The target is a bacterial DUF1653 domain-containing protein, or possibly one domain of it. Its site spans several strands and the adjoining loops, and the binder is a nanobody (VHH).

Target sequence: MIGGTYRHFKGNLYKVLAVAKHSETEARMVVYQKLYGEQDVWVRPYDMFLDMKETPEGFVKRFQLIQEI

Starting nanobody: QWQLVESGGGLVQAGGSLRLSCTASGFTFSKLINAWYRQTAGNEREWVALITDRGYTVYAKSVKGRFTISRDNAKNTVYLQMNSLKPEDTAVYYCATRDVDSDDDADQHWGQGTPVTVSS

The predicted pose of the binder on its target:
């Protein structure tokens, strides 16, 4: 996971930088960076990063691991 | 008015090479995410390769190590170098492009396609 390149179901590329813990809730948070545009850094709950997205063509991973370190 | 024009397709023997080109006009080329797709008869279009505006590249497993995507901003052109071609690579190849400010490849623009035939 950490250091991996992921393709979002909408086609964009991201790199996972870290998995962090939310200081108040203790929830695991995935820290990831856009590999395009301004390359800004985002955070998302771990289970939402790994979830499935319903599309007209069926269920797909929200983020698909496409390239390991 | 924007335009995407593919070229470089044709007939080639297995083991051979081709270079596809896709020239983009009517876009701010430096802000584009570019991709190649391919489609065989009776099947859905299949993603092949992608290059971001920042130069990051990724490939479908079936072509990794054989195909190379690149771009030349001075020529507003994206390339697909296809080496070690197999009959299974026979398809119509499409270039696709999207502005980095769009978050969804469903809004991407498509070229008309360039056919590639790899004979055994």
């Amino acid at each position: 996971m950490i250091g991996g390149t992921y393709r979002h179901f909408k086609g964009n590329l991201y790199k996972v930088l870290a998995v962090a813990k939310h200081s108040e809730t203790e929830a695991r948070m995935v820290v990831y960076q856009k590999l395009y545009g301004e390359q800004d850094v985002w955070v998302r709950p771990y289970d939402m990063f790994l979830d499935m997205k319903e599309t007209p063509e069926g269920f797909v991973k929200r983020f698909q691991l496409i390239q390991e370190i | 008015q924007w335009q995407l024009v593919e070229s470089g397709g044709g007939l080639v023997q297995a083991g051979g090479s081709l270079r596809l080109s896709c020239t983009a006009s009517g876009f701010t080329f430096s802000k584009l995410i570019n991709a190649w797709y391919r489609q065989t008869a009776g099947n859905e279009r299949e993603w092949v390769a992608l290059i971001t505006d920042r130069g990051y590249t990724v490939y479908a497993k079936s072509v990794k190590g054989r195909f190379t995507i690149s771009r030349d901003n001075a020529k507003n052109t994206v390339y697909l170098q296809m080496n070690s071609l197999k009959p299974e690579d026979t398809a119509v190849y499409y270039c696709a492009t999207r502005d980095v400010d769009s978050d969804d490849d469903a809004d991407q623009h498509w070229g008309q396609g360039t056919p590639v035939t790899v004979s055994s």

All structures and binding effects described here are computed predictions, not measurements. Numbering is sequential along each chain and follows no antibody scheme.

At the start, the binder's CDR2 lies against target Leu13, Ile66 and the loop from Leu35 to Gln39. CDR3 meets target Arg7 and the stretch from Lys10 to Asn12, while framework Trp47 rests on target Arg7 and Ile66. Each variant is built on and compared with the incumbent, the best design so far.

Predicted affinity after R54T and D104Q is about unchanged, and the starting design remains the incumbent. In CDR2, Thr54 still touches target Tyr36 and Gln39, but hydrogen-bonds to the target backbone at Leu35 instead of Gly37. In CDR3, Gln104 meets target Lys10 as aspartate did, while nearby Val100 and Asp103 lose contacts.

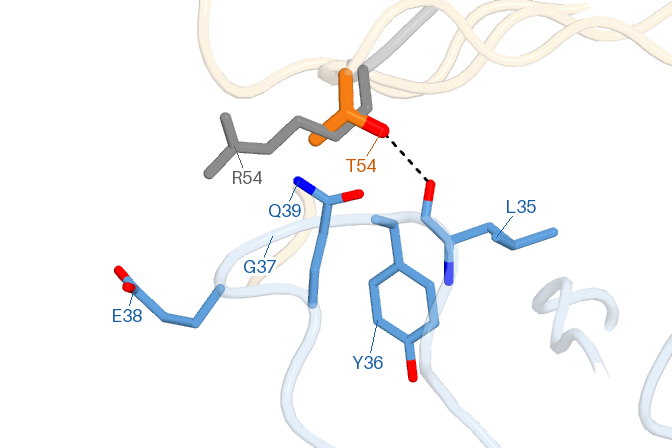
R54T, with the old side chain in gray, the new one in orange and target Leu35 through Gln39 in blue. Here and below, any dashes link polar atoms that lie close in one sampled model; the discussion ignores those that don't recur across predictions.

In the R98Y variant, predicted recognition of the target is poorer than in the incumbent. CDR3 Arg98 hydrogen-bonds to target Asn12, whereas the tyrosine variant cannot be placed reliably. Loss of that bond is only a possible cause, and arginine stays.

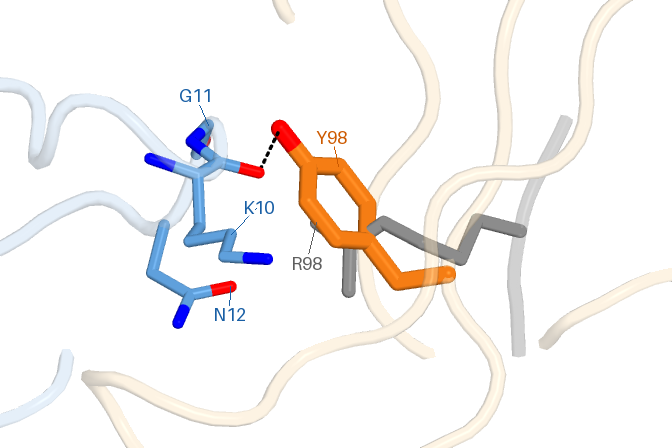
R98Y beside target Lys10, Gly11 and Asn12.

When D104E is modeled, the complex is stabilized, and this variant becomes the incumbent. Binder Glu104 lies against target Lys10 as aspartate did, and binder Asp103 loses its backbone hydrogen bond to target Asn12. The contacts do not explain the gain, though glutamate's longer reach may position the negative charge better.

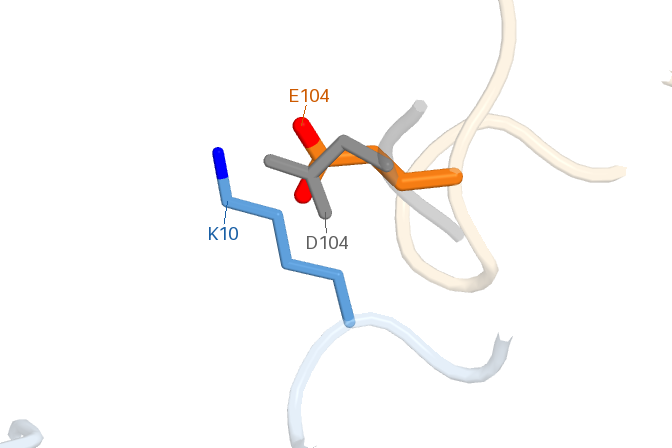
D104E beside target Lys10.

The variant with D53Y and Y56G is expected to bind far more weakly than the incumbent and is dropped. In CDR2, Asp53 touches target Tyr36 and hydrogen-bonds to the target's Gly37 backbone; binder Tyr56 covers target Leu35 and bonds to target Gln39. The variant has no dependable structure, so added bulk at 53, the missing ring at 56, or both could be responsible.

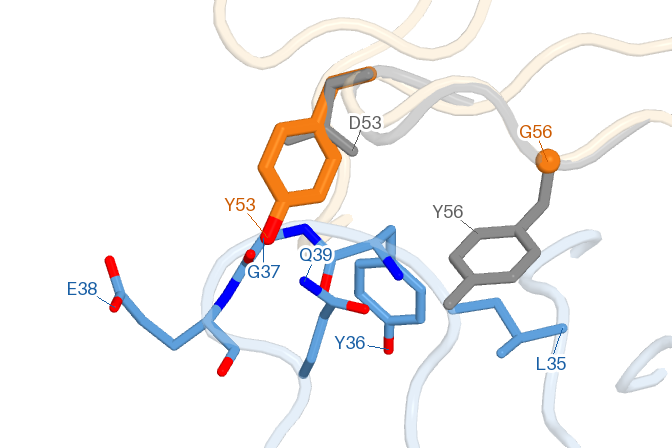
D53Y and Y56G laid onto the earlier design's pose, with target Leu35 through Gln39.

Computed affinity after R54L is improved, and the edit is carried forward. Binder Leu54 keeps arginine's contacts with target Tyr36 and Gln39 but not its bond to the Gly37 backbone, which suggests that nonpolar packing matters more here. Elsewhere, binder Glu44 reaches target Glu57, and binder Leu50 reaches target Arg7 and Gly11. Binder Tyr56, Glu104 and Asp105 lose their links to target Gln39, Lys10 and Arg7, respectively.

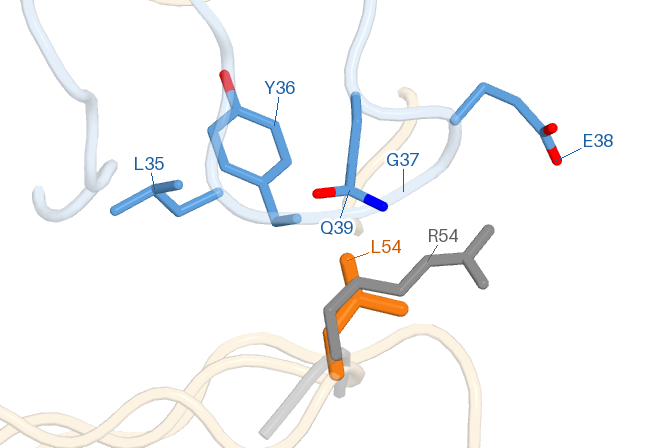
R54L with the target loop from Leu35 to Gln39.

With V58F and Y59G, modeled recognition is far poorer than in the incumbent, so neither CDR2 edit is kept. Binder Val58 sits on target Leu13 and Ile66, and phenylalanine extends this to target Thr5, Leu35 and Gln67. Glycine removes binder Tyr59's glancing contact with target Ile66. Crowding by the new ring or a looser backbone could each contribute.

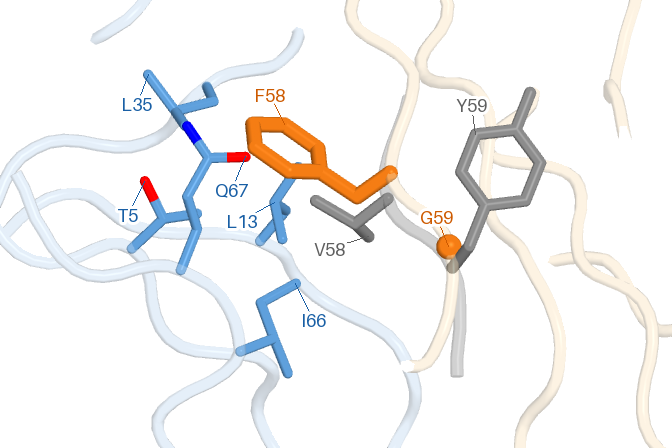
V58F and Y59G with target Thr5, Leu13, Leu35, Ile66 and Gln67.

When L54N is modeled, the complex is strongly destabilized, and leucine stays. Binder Asn54 keeps target Tyr36 and restores the hydrogen bond to the target's Gly37 backbone, but no longer touches target Gln39. That bond apparently cannot make up for leucine's nonpolar surface.

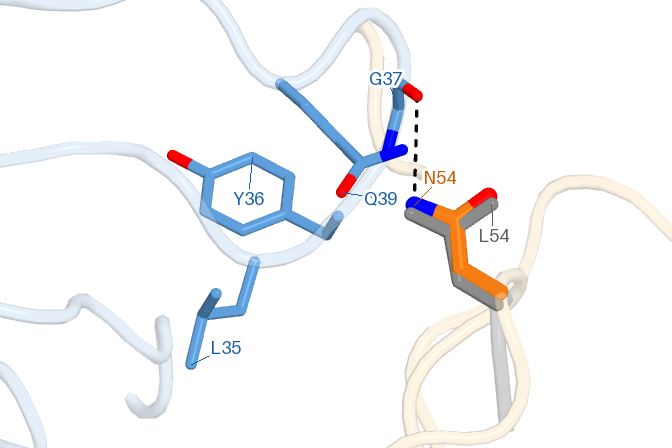
L54N with target Leu35, Tyr36, Gly37 and Gln39.

The V58Y variant is predicted to bind much more weakly than the incumbent and is set aside. Binder Tyr58 adds target Thr5 and Gln67 to valine's contacts, and framework Tyr37 bonds to target Arg7. However, binder Leu50 leaves target Arg7 and Gly11, and binder Thr52 leaves target Leu13. A large ring here seems to disturb its neighbors' fit.

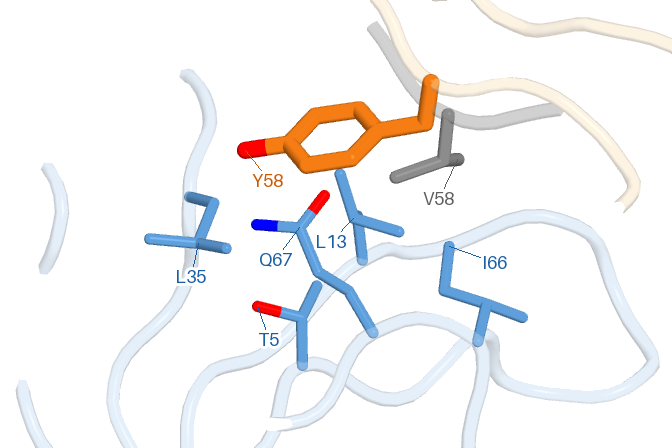
V58Y with target Thr5, Leu13, Leu35, Ile66 and Gln67.

Predicted affinity after D105G is sharply reduced, and the incumbent stands. CDR3 Asp105 only grazes target His8 and Lys10, and glycine still brushes the lysine. Although binder Tyr37 gains a bond to target Arg7, binder Asp107 loses its salt bridge to target Lys10, and binder Leu50 loses packing. Aspartate may therefore support the loop's shape, which flexible glycine would relax.

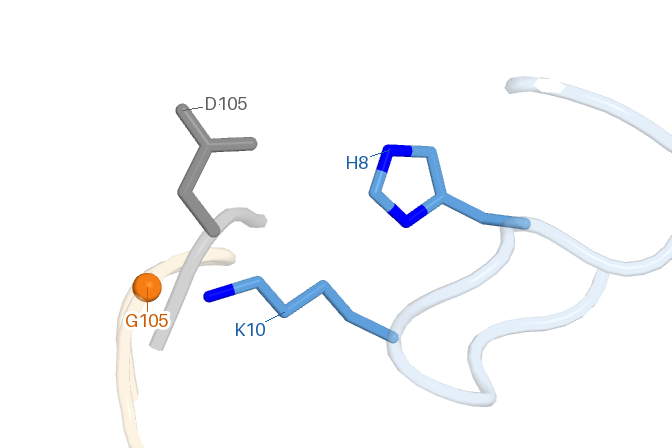
D105G beside target His8 and Lys10.

In the variant with R98Y and D107E, computed recognition is far poorer than in the incumbent, and both edits are discarded. Binder Arg98 lies along target Lys10 to Asn12, hydrogen-bonding to the lysine's backbone and to the asparagine, while binder Asp107 pairs with the lysine's charge. Both edits thus alter partners of one target residue, but the new geometry is too uncertain to interpret.

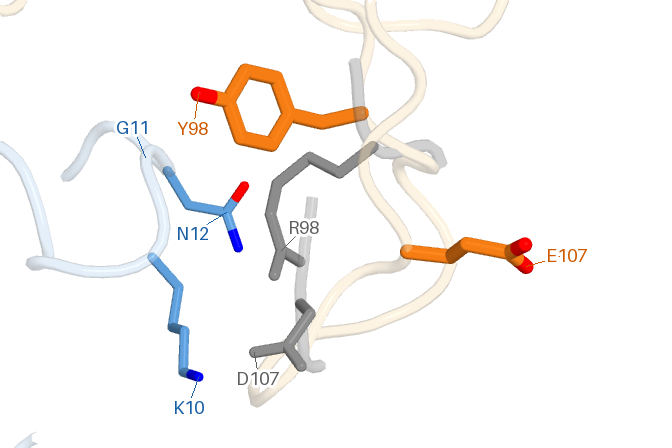
R98Y and D107E with target Lys10, Gly11 and Asn12.

When N34L and Q108S are modeled together, the complex is stabilized, and both enter the incumbent. CDR1 position 34 has no steady target contact before or after, and the shorter binder Ser108 only skims target Lys10, which glutamine rested against. Binder Tyr37 gains a hydrogen bond to target Arg7, while binder Leu50, Arg98 and Glu104 each give up some contact. The benefit may be indirect and cannot be assigned to either edit.

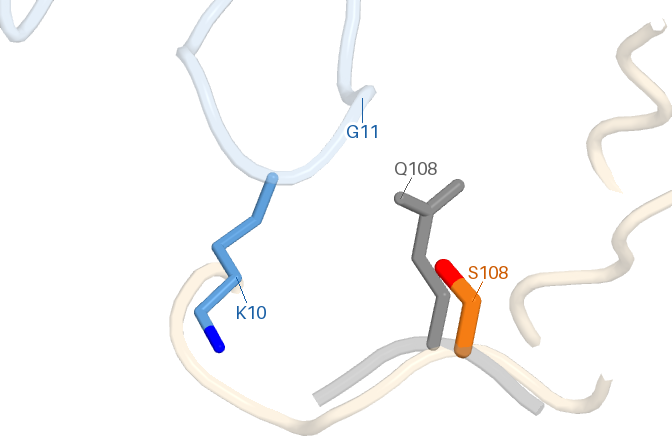
Q108S beside target Lys10 and Gly11.

The variant with L54Q and V58F is expected to show far weaker binding than the incumbent and is not kept. It replaces binder Leu54, on target Tyr36 and Gln39, and binder Val58, on target Leu13 and Ile66. No reliable arrangement emerges, but the result agrees with the earlier cost of an amide at 54 and a ring at 58.

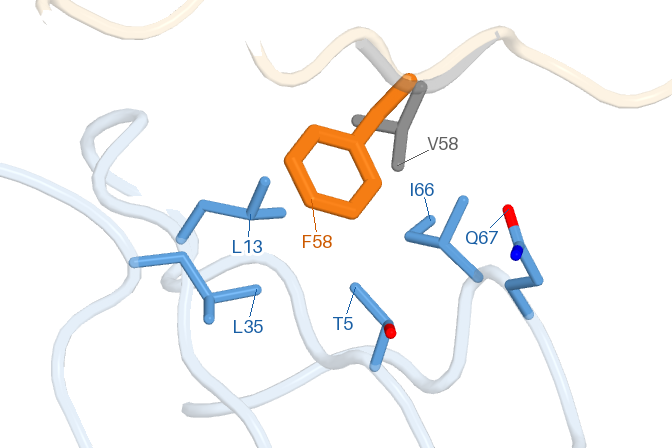
V58F laid onto the earlier design's pose, with target Thr5, Leu13, Leu35, Ile66 and Gln67.

Modeled affinity after I33L is essentially unchanged, so isoleucine stays. In CDR1, Leu33 touches target Asn12 and Tyr36 just as Ile33 does, although binder Leu50 loses target Arg7. Either of these equally sized aliphatic side chains appears to fit.

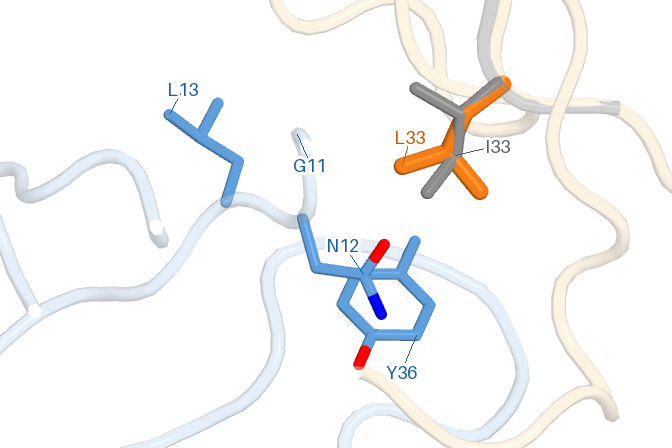
I33L with target Gly11, Asn12, Leu13 and Tyr36.

In the R98H variant, predicted recognition is much poorer than in the incumbent, which is retained. Binder His98 keeps the bond to the target's Lys10 backbone and the contact with target Gly11, but neither packs against that lysine nor bonds to target Asn12. New salt bridges from binder Asp103 and Glu104 to target Arg44 and Arg62 accompany losses elsewhere and do not compensate. Histidine is probably too short to span arginine's contacts.

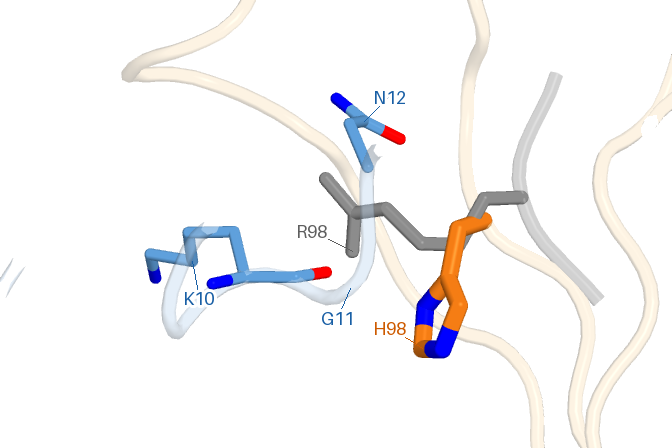
R98H beside target Lys10, Gly11 and Asn12.

When R98Y and V100M are modeled, the complex is greatly destabilized, and neither edit is carried forward. In the incumbent's CDR3, Arg98 bonds to target Lys10 and Asn12, and Val100 rests on target Tyr36 and Gly37. The variant's placement is uncertain. R98Y was already unfavorable alone, so methionine's share is unclear.

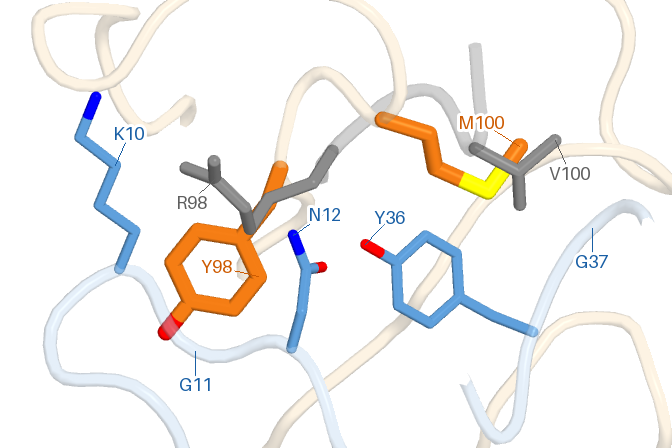
R98Y and V100M with target Lys10 through Asn12, Tyr36 and Gly37.

The V100Y variant is predicted to bind far more weakly than the incumbent, and valine stays. Binder Val100 fits against target Tyr36 and Gly37, where an aromatic ring may lack room. Without a trustworthy structure for the variant, that remains an inference.

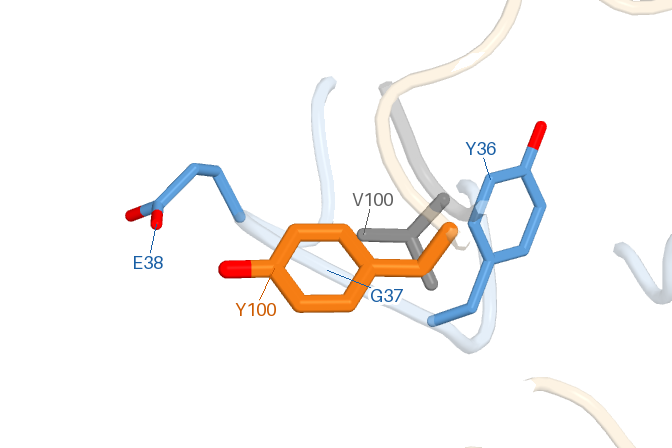
V100Y with target Tyr36, Gly37 and Glu38.

The best design overall carries N34L, R54L, D104E and Q108S. It is predicted to bind far better than the start, and its interface is modeled with confidence.

Final nanobody: QWQLVESGGGLVQAGGSLRLSCTASGFTFSKLILAWYRQTAGNEREWVALITDLGYTVYAKSVKGRFTISRDNAKNTVYLQMNSLKPEDTAVYYCATRDVDSDEDADSHWGQGTPVTVSS

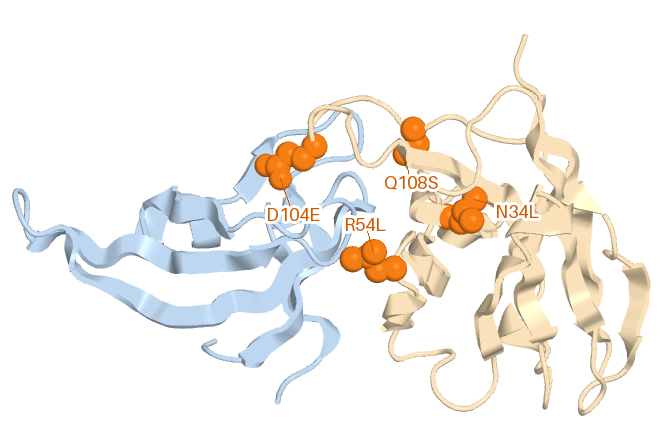
The whole final complex, with the target in pale blue, the binder in pale orange and side chains that differ from the start as orange spheres.

Against this target, the predictions favor aliphatic packing over one part of the site: binder Leu54 on target Tyr36 and Gln39, binder Val58 on target Leu13 and Ile66, binder Val100 on target Tyr36 and Gly37, and isoleucine or leucine at binder position 33. Around these, binder Thr52 and Asp53 hydrogen-bond to the target loop's backbone, and binder Trp47, Leu50 and Tyr56 add packing, though none of these is tested alone.

Over the polar part, they favor charged side chains with enough reach. Binder Arg98 spans target Lys10 to Asn12, and binder Asp107 pairs with target Lys10. In the final model, binder Glu104 touches target His8, hydrogen-bonds to target Tyr14 and forms a salt bridge with target Arg44. Binder Leu34 and Ser108 are favored as a pair.

The predictions argue against aromatic rings at binder positions 58, 98 and 100, asparagine at 54, glycine at 105, and D53Y combined with Y56G. At this site, extra contacts or an added hydrogen bond do not by themselves mean better predicted binding.